# Reading the interface between a minibinder and a GyrI-like protein

The starting design is a 77-residue minibinder that lays its third and fourth helices against a GyrI-like domain-containing protein from a Nitrososphaerota archaeon.

Target sequence, possibly one domain of the protein: MLVDFKIKKFSGCRVASITYVGPYREGGDMMREEFNQIVKWARKKGVRTGRWFFFAMLDESEVPDKKRRWEAAIEVKGAKAEAQGGIRFRKLPDQLVASVTFDPEKVSPRVIYYGLEGWLEQLRKDREYKSAGTTREVYTRDPWRSARAWANVEVQVPVKKLR

Starting binder: MSEKAERFRALLEQAKAKGVITEEQKQEILRAFQSGDPEEQEAVLYLFLALLRSASENGDKELWRALFDAFREMMSN

This is the structural model for those sequences.
């Protein structure tokens, strides 16, 4: 698979989300319970989910680990229902994103995140694009229930064109 | 030899000619690329990240682009 860094258009969607505040939870199941809570809530309330699952690091700058904010979000479709248990509705807008897709079995996520950071800084210095939102990981299915979701991880950073 | 390997080698020669990498570093990068060893490749990818930062700080856009292309090629093995 070619690891390619590109600017692409993200078609917006509506999501139901839960925020966790605290350090990254180790064990390979970060945000698993939060995704499960959204799925269970959607089933109970008759809310139809789409295919997109999002995991975001909400802080754009350094913060203490116990104040760090993380978000699990699932695309939702159709009518809204009453949110419960810390679940919130919000829109992800149509927007440009800097995007890279990779296989974490072949390339360390750390290398990918640093590479993306360096690329975005160069795009800003060249006055082509600047960051315009928080970094997120995007999955086409539940990352904790499908091994296929882990074979192709996309990282996105919202951007705005400068020229 | 493949076209991919020839292109990768040419990118490294450009970096060396501009004094950004040493001959020793060039050979280390080539060994990691040719071996396909994930641990060797990861170590070299961190070297690429440092080289990219240096090229960016020096304002050398042509070198930065060449290094970034090589960086992507290493990861796309």

Binder helix 3 rests on the target's helical residues R110, V111 and Y114 and reaches Q122 and K125. Helix 4 spans the same helical region and the target's N-terminal loop, where the binder's tail also sits.

All structures and outcomes here are computed, and none has been tested experimentally. Each candidate is made from the parent sequence, the best design so far, and its edits are dropped unless it improves on that parent.

## The polar rim and the aromatic core

Binder S56 hydrogen-bonds to target Q122 and K125, and its neighbour E57 grazes K125. Does S56Y+E57D bring about stronger predicted binding than that of the parent sequence?

Prediction: No, binding weakens sharply. No reliable docked structure emerges. Tyrosine may be too bulky to make serine's short polar links, though the two edits cannot be judged separately.

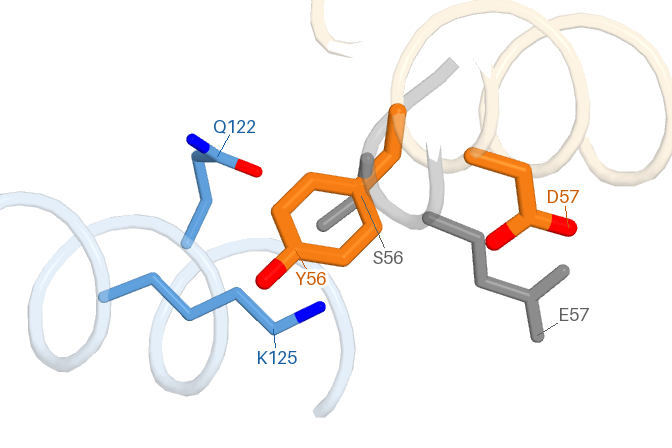
S56Y+E57D laid onto the parent's pose near target Q122 and K125, with old side chains gray, new ones orange and target residues blue. Each close-up shows one of several predicted models, with close polar atoms joined by dashes; a bond that most other predictions lack is treated as absent in the text.

Binder W64 lies against target W119 and Q122, F68 against F5 and W119, and M75 against V3, F5 and V107. Binder S76 touches target L2 and hydrogen-bonds to the V3 backbone. Is predicted binding lost with W64Y+F68L+M75L+S76F?

Prediction: Yes, it declines steeply. The binder's placement becomes uncertain. Shrinking two aromatic side chains may hollow out the core, while phenylalanine could crowd the tail.

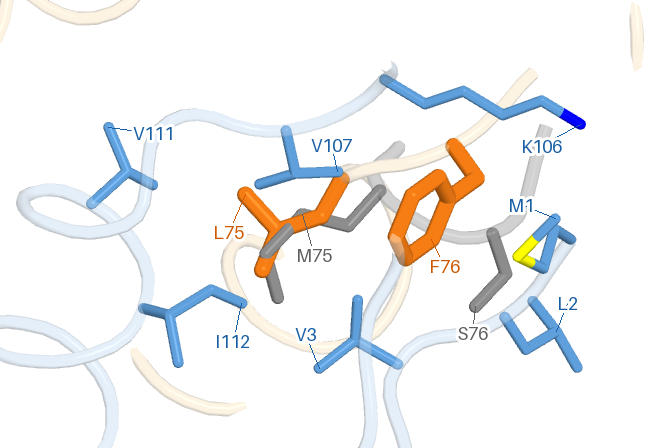
M75L and S76F beside target residues including L2, V3 and V107.

Binder K61 forms a salt bridge with target D126, and binder F71 nestles among target F5, V111 and G115. If the binder carried K61R+F71R, would its modelled binding get stronger?

Prediction: No, it would weaken greatly instead. There is no dependable complex to inspect. K61R keeps its charge, so the likelier problem is F71R, which brings a charge into a nonpolar site.

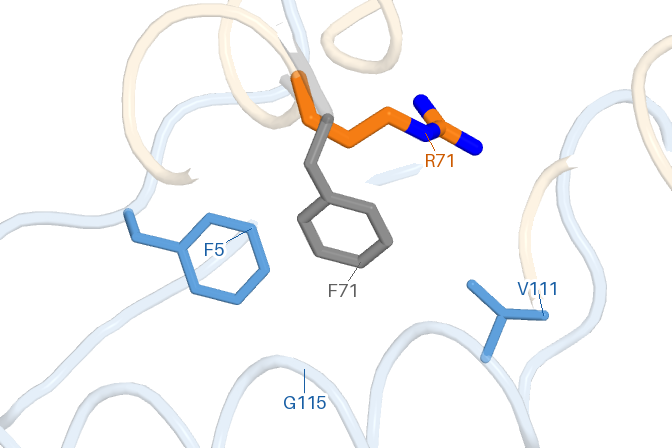
F71R laid onto the parent's pose among target F5, V111 and G115.

Binder Y46 contacts target R110, V111 and Y114, while E57 brushes target K125, K61 pairs with target D126, and F68 meets target F5 and W119. Is Y46L+E57L+K61R+F68H worth synthesizing if the goal is tighter binding?

Prediction: No, it probably binds far worse. It finds no convincing position on the target. Losing one ring and making another smaller and more polar could loosen both helices.

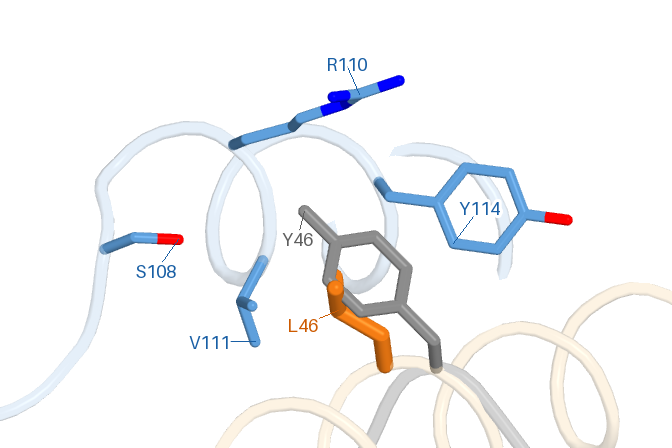
Y46L with target S108, R110, V111 and Y114.

Is predicted binding lost with Y46H+F68E, which replaces the binder's tyrosine against target R110, V111 and Y114 and its phenylalanine against target F5 and W119?

Prediction: Yes, it falls a long way. The complex is too uncertain to read contacts from. Histidine offers less surface than tyrosine, and charged glutamate is probably a poor partner for two aromatic rings.

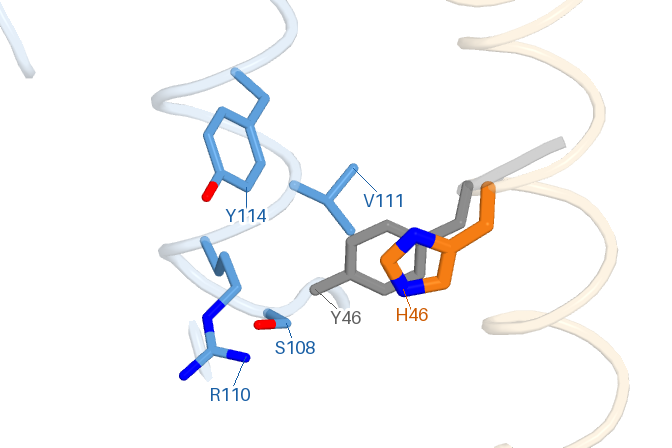
Y46H laid onto the parent's pose near target R110, V111 and Y114.

## The valine patch and the N-terminal loop

Binder L45 leans on target V111, and binder M75 covers target V3, F5 and V107. Is predicted binding lost with L45Q+M75V?

Prediction: No, it is gained, and this candidate becomes the parent sequence. Binder Q45 still touches target V111, while V75 keeps target V3 and V107 but gives up F5. Compact valine may fit with less loss of flexibility than methionine, and glutamine may suit a partly exposed edge. The contacts alone do not explain the gain or say which edit matters.

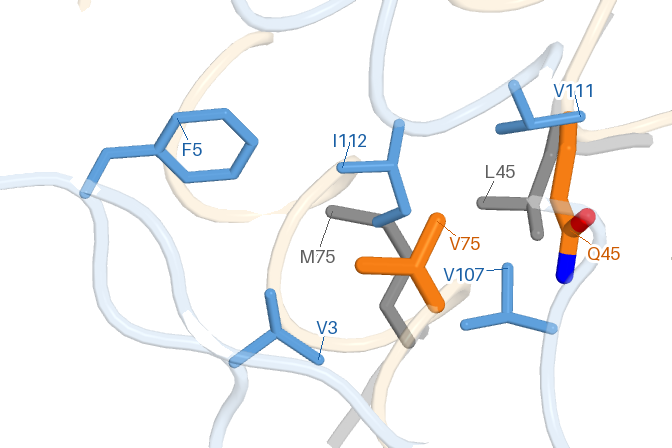
L45Q+M75V with target V3, F5, V107, V111 and I112.

In this parent, binder R72 rests on target F5 but lacks the salt bridge to target D4 that it makes in the starting design. Binder K26 and A32 in helix 2, and N77 in the tail, have no consistent target contact. If the binder carried K26A+A32L+R72K+N77S, would its modelled binding get stronger?

Prediction: Yes, it would, and all four edits pass into the parent sequence. Binder K72 stays against target F5 and forms the salt bridge with D4, while the other three still make no lasting contact. Lysine plausibly suits this spot because its carbon chain can lie on the ring as its charged tip reaches the acid, although the other edits may help indirectly.

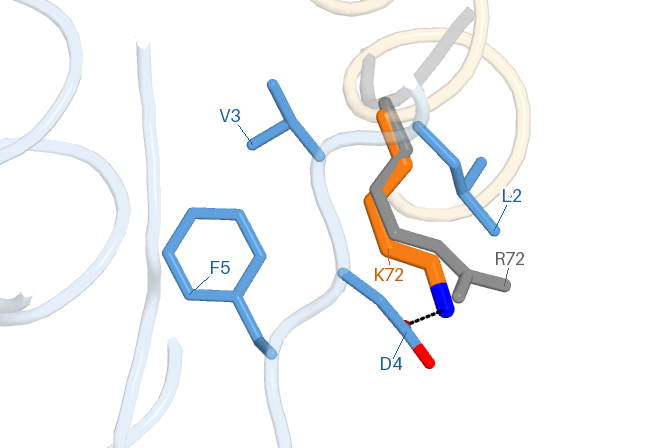
R72K beside target L2, V3, D4 and F5.

Binder S56 hydrogen-bonds to target Q122 and K125, and binder S76 to the backbone of target V3, next to L2. Is S56D+S76M worth making in pursuit of tighter binding?

Prediction: No, it probably binds much more weakly. No trustworthy arrangement is found. Both edits remove a small hydroxyl-bearing side chain, which may undo polar anchors at opposite ends of the interface.

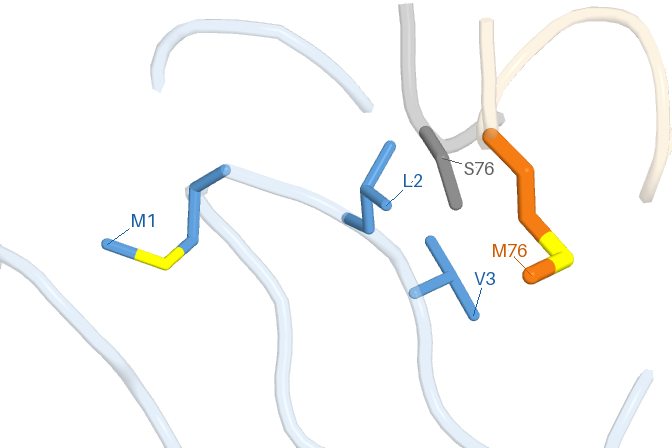
S76M beside target M1, L2 and V3.

## The target's helical face and its flanks

Binder L49 now sits against target V111 and Y114, and S56 retains its bonds to target Q122 and K125. Does L49M+S56N bring about stronger predicted binding than that of the parent sequence?

Prediction: No, binding weakens greatly. The binder shifts, with M49 reaching target F5, V111, Y114 and G115, and N56 touching target Q122 without serine's hydrogen bonds. Binder E42 gains packing and a hydrogen bond with target S108, and binder Q45 bonds to the backbone of target K106. However, binder K61 loses its salt bridge to target D126, and W64 leaves target W119 and Q122. The new contacts apparently cannot repay the loss of that end of the interface.

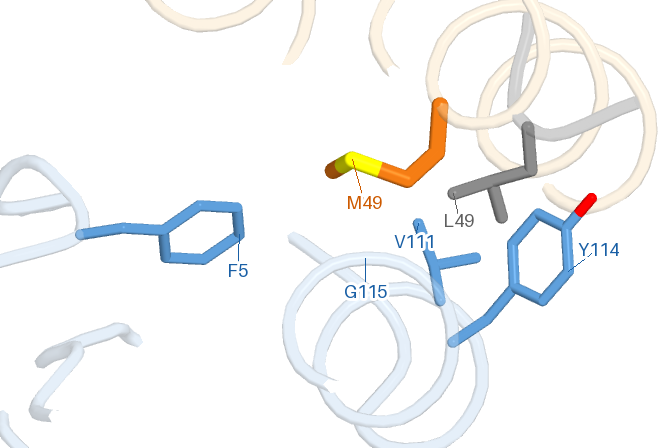
L49M among target F5, V111, Y114 and G115.

Binder K72 engages target D4 and F5, while S76 holds target L2 and the V3 backbone. Is predicted binding lost with K72R+S76E?

Prediction: Yes, it declines sharply. The binder has no well-defined placement. Arginine at 72 is compatible with docking in the starting design, so suspicion falls more on the longer, charged side chain at 76.

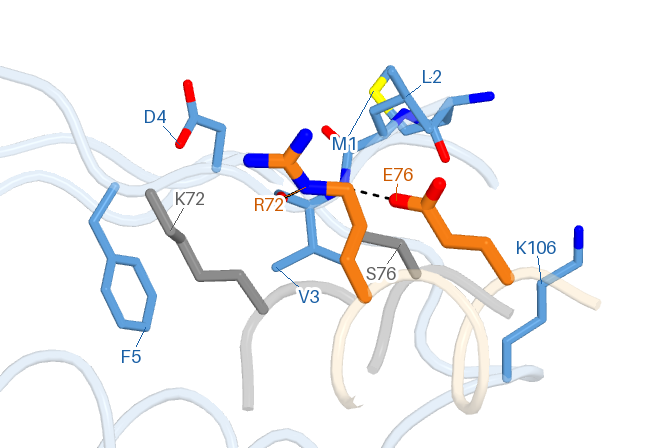
K72R+S76E near target residues including L2, V3, D4 and F5.

Binder Y46 covers target R110, V111 and Y114, and S56 bonds to target Q122 and K125. Binder K61 and K72 pair with target D126 and D4, respectively. If the binder carried Y46A+S56D+K61S+K72W, would its modelled binding get stronger?

Prediction: No, it would be far weaker. No credible complex results. Removing a ring, a hydroxyl anchor and both salt bridges probably strips away too much support at once.

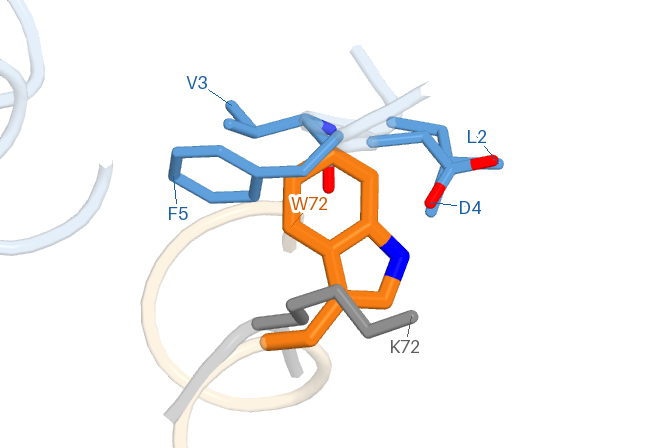
K72W laid onto the parent's pose beside target L2, V3, D4 and F5.

Binder E42 only skims target S108 and V111, whereas K72 pairs with target D4 and lies on F5. Is E42T+K72L worth synthesizing for tighter binding?

Prediction: No, it probably binds far worse. Its docking is unresolved. Leucine cannot form a salt bridge, which is a plausible cause, though E42T may contribute.

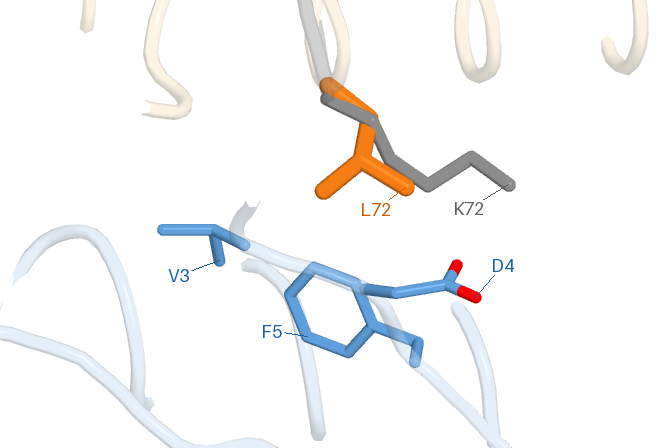
K72L laid onto the parent's pose beside target V3, D4 and F5.

## Along binder helices 3 and 4

Binder L49 meets target V111 and Y114, and F71 meets target F5, V111 and G115. Does L49F+F71L bring about stronger predicted binding than that of the parent sequence?

Prediction: No, binding drops steeply. The binder cannot be placed reliably. The swap preserves overall hydrophobicity, suggesting that shape matters: the flat ring at 71 may fit the space over target G115 better than branched leucine does.

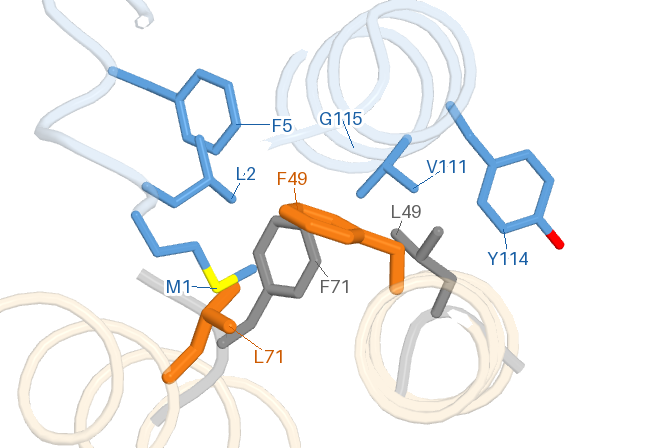
L49F+F71L with target residues including F5, V111, Y114 and G115.

Binder F68 and K72 both touch target F5, with the first also meeting target W119 and the second target D4. Is predicted binding lost with F68L+K72M?

Prediction: Yes, it declines greatly. No clear binding mode appears. Both replacements are hydrophobic, but that is probably no substitute for a ring and a positive charge.

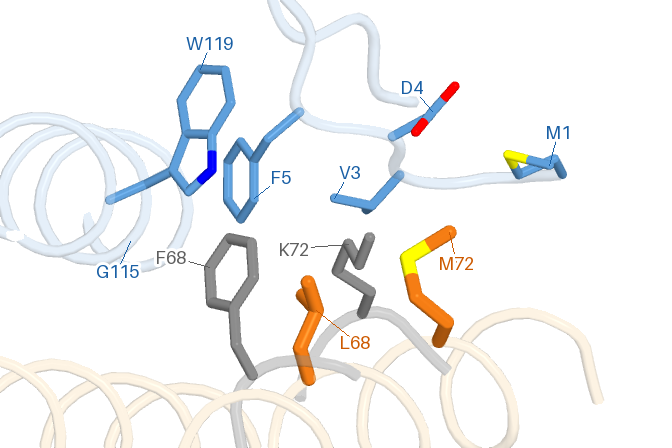
F68L+K72M near target residues including D4, F5 and W119.

Binder F71 rests on target F5, V111 and G115, and K72 on target D4 and F5. Binder V75 touches target V3 and V107, and S76 target L2 and V3. If the binder carried F71L+K72F+V75I+S76L, would its modelled binding get stronger?

Prediction: No, it would weaken severely. Where the binder sits is left unclear. These nonpolar replacements probably sacrifice the salt bridge and the tail's hydrogen bond while disturbing the fit of the core.

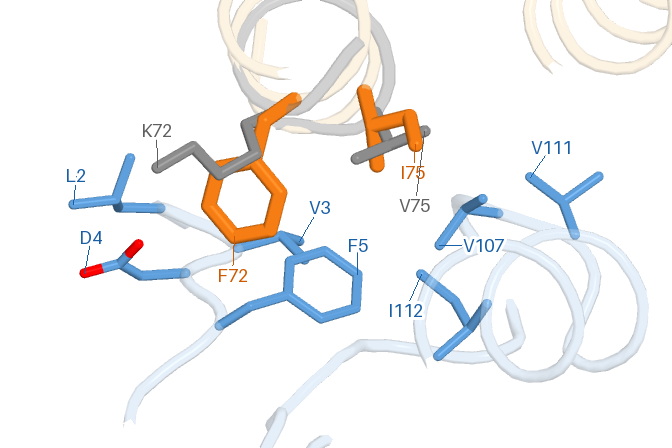
K72F and V75I laid onto the parent's pose near target V3, D4, F5 and V107.

Binder L52 and S54 lie in helix 3 without any persistent contact with the target. Is L52M+S54Q worth synthesizing if the goal is tighter binding?

Prediction: Yes, it is likely worth it, and it becomes the parent sequence. Neither M52 nor Q54 gains a regular target contact, and binder L49 loses its contact with target V111. The contacts do not explain the improvement, though glutamine favors helices more than serine does and might steady helix 3.

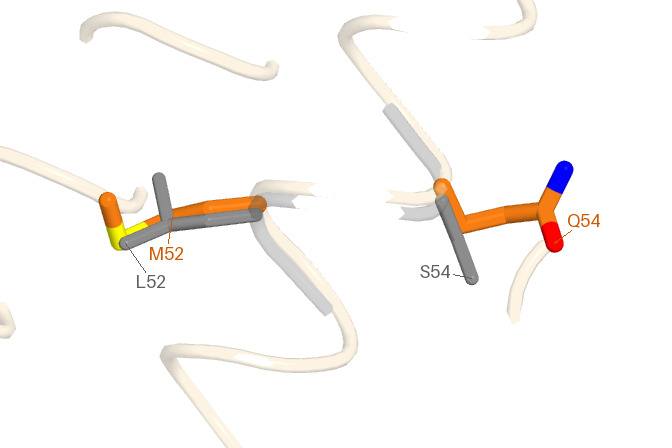
L52M+S54Q, with no target residue close enough to be drawn.

## The whole interface

The best design carries K26A+A32L+L45Q+L52M+S54Q+R72K+M75V+N77S. It is predicted to bind far better than the starting design, with a confidently modelled interface.

Final binder: MSEKAERFRALLEQAKAKGVITEEQAQEILRLFQSGDPEEQEAVQYLFLALMRQASENGDKELWRALFDAFKEMVSS

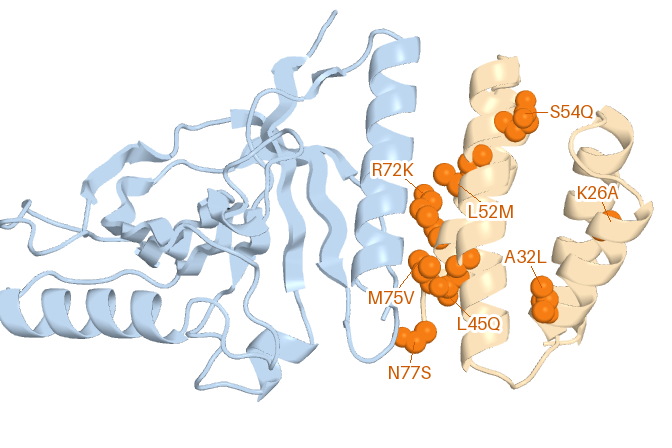
The final complex, with the target pale blue, the binder pale orange and side chains that differ from the start as orange spheres.

Every candidate combines edits, so preferences at single positions are inferences. The predictions favor an aromatic core on the binder: Y46 against target R110, V111 and Y114, W64 against W119 and Q122, F68 against F5 and W119, and F71 against F5, V111 and G115. Around it, they favor glutamine at 45 on target V111, leucine at 49 on target Y114, and compact valine at 75, which finally touches target V3, V107 and I112.

At each end, the predictions favor a lysine and a serine. Binder K61 and K72 pair with target D126 and D4, while binder S56 hydrogen-bonds to target Q122 and K125, and S76 to the backbone of target V3.

The predictions argue against shrinking or charging the core rings, enlarging those serines, and trading the salt bridges for uncharged side chains. They favor keeping these anchors and making modest edits beside and behind them.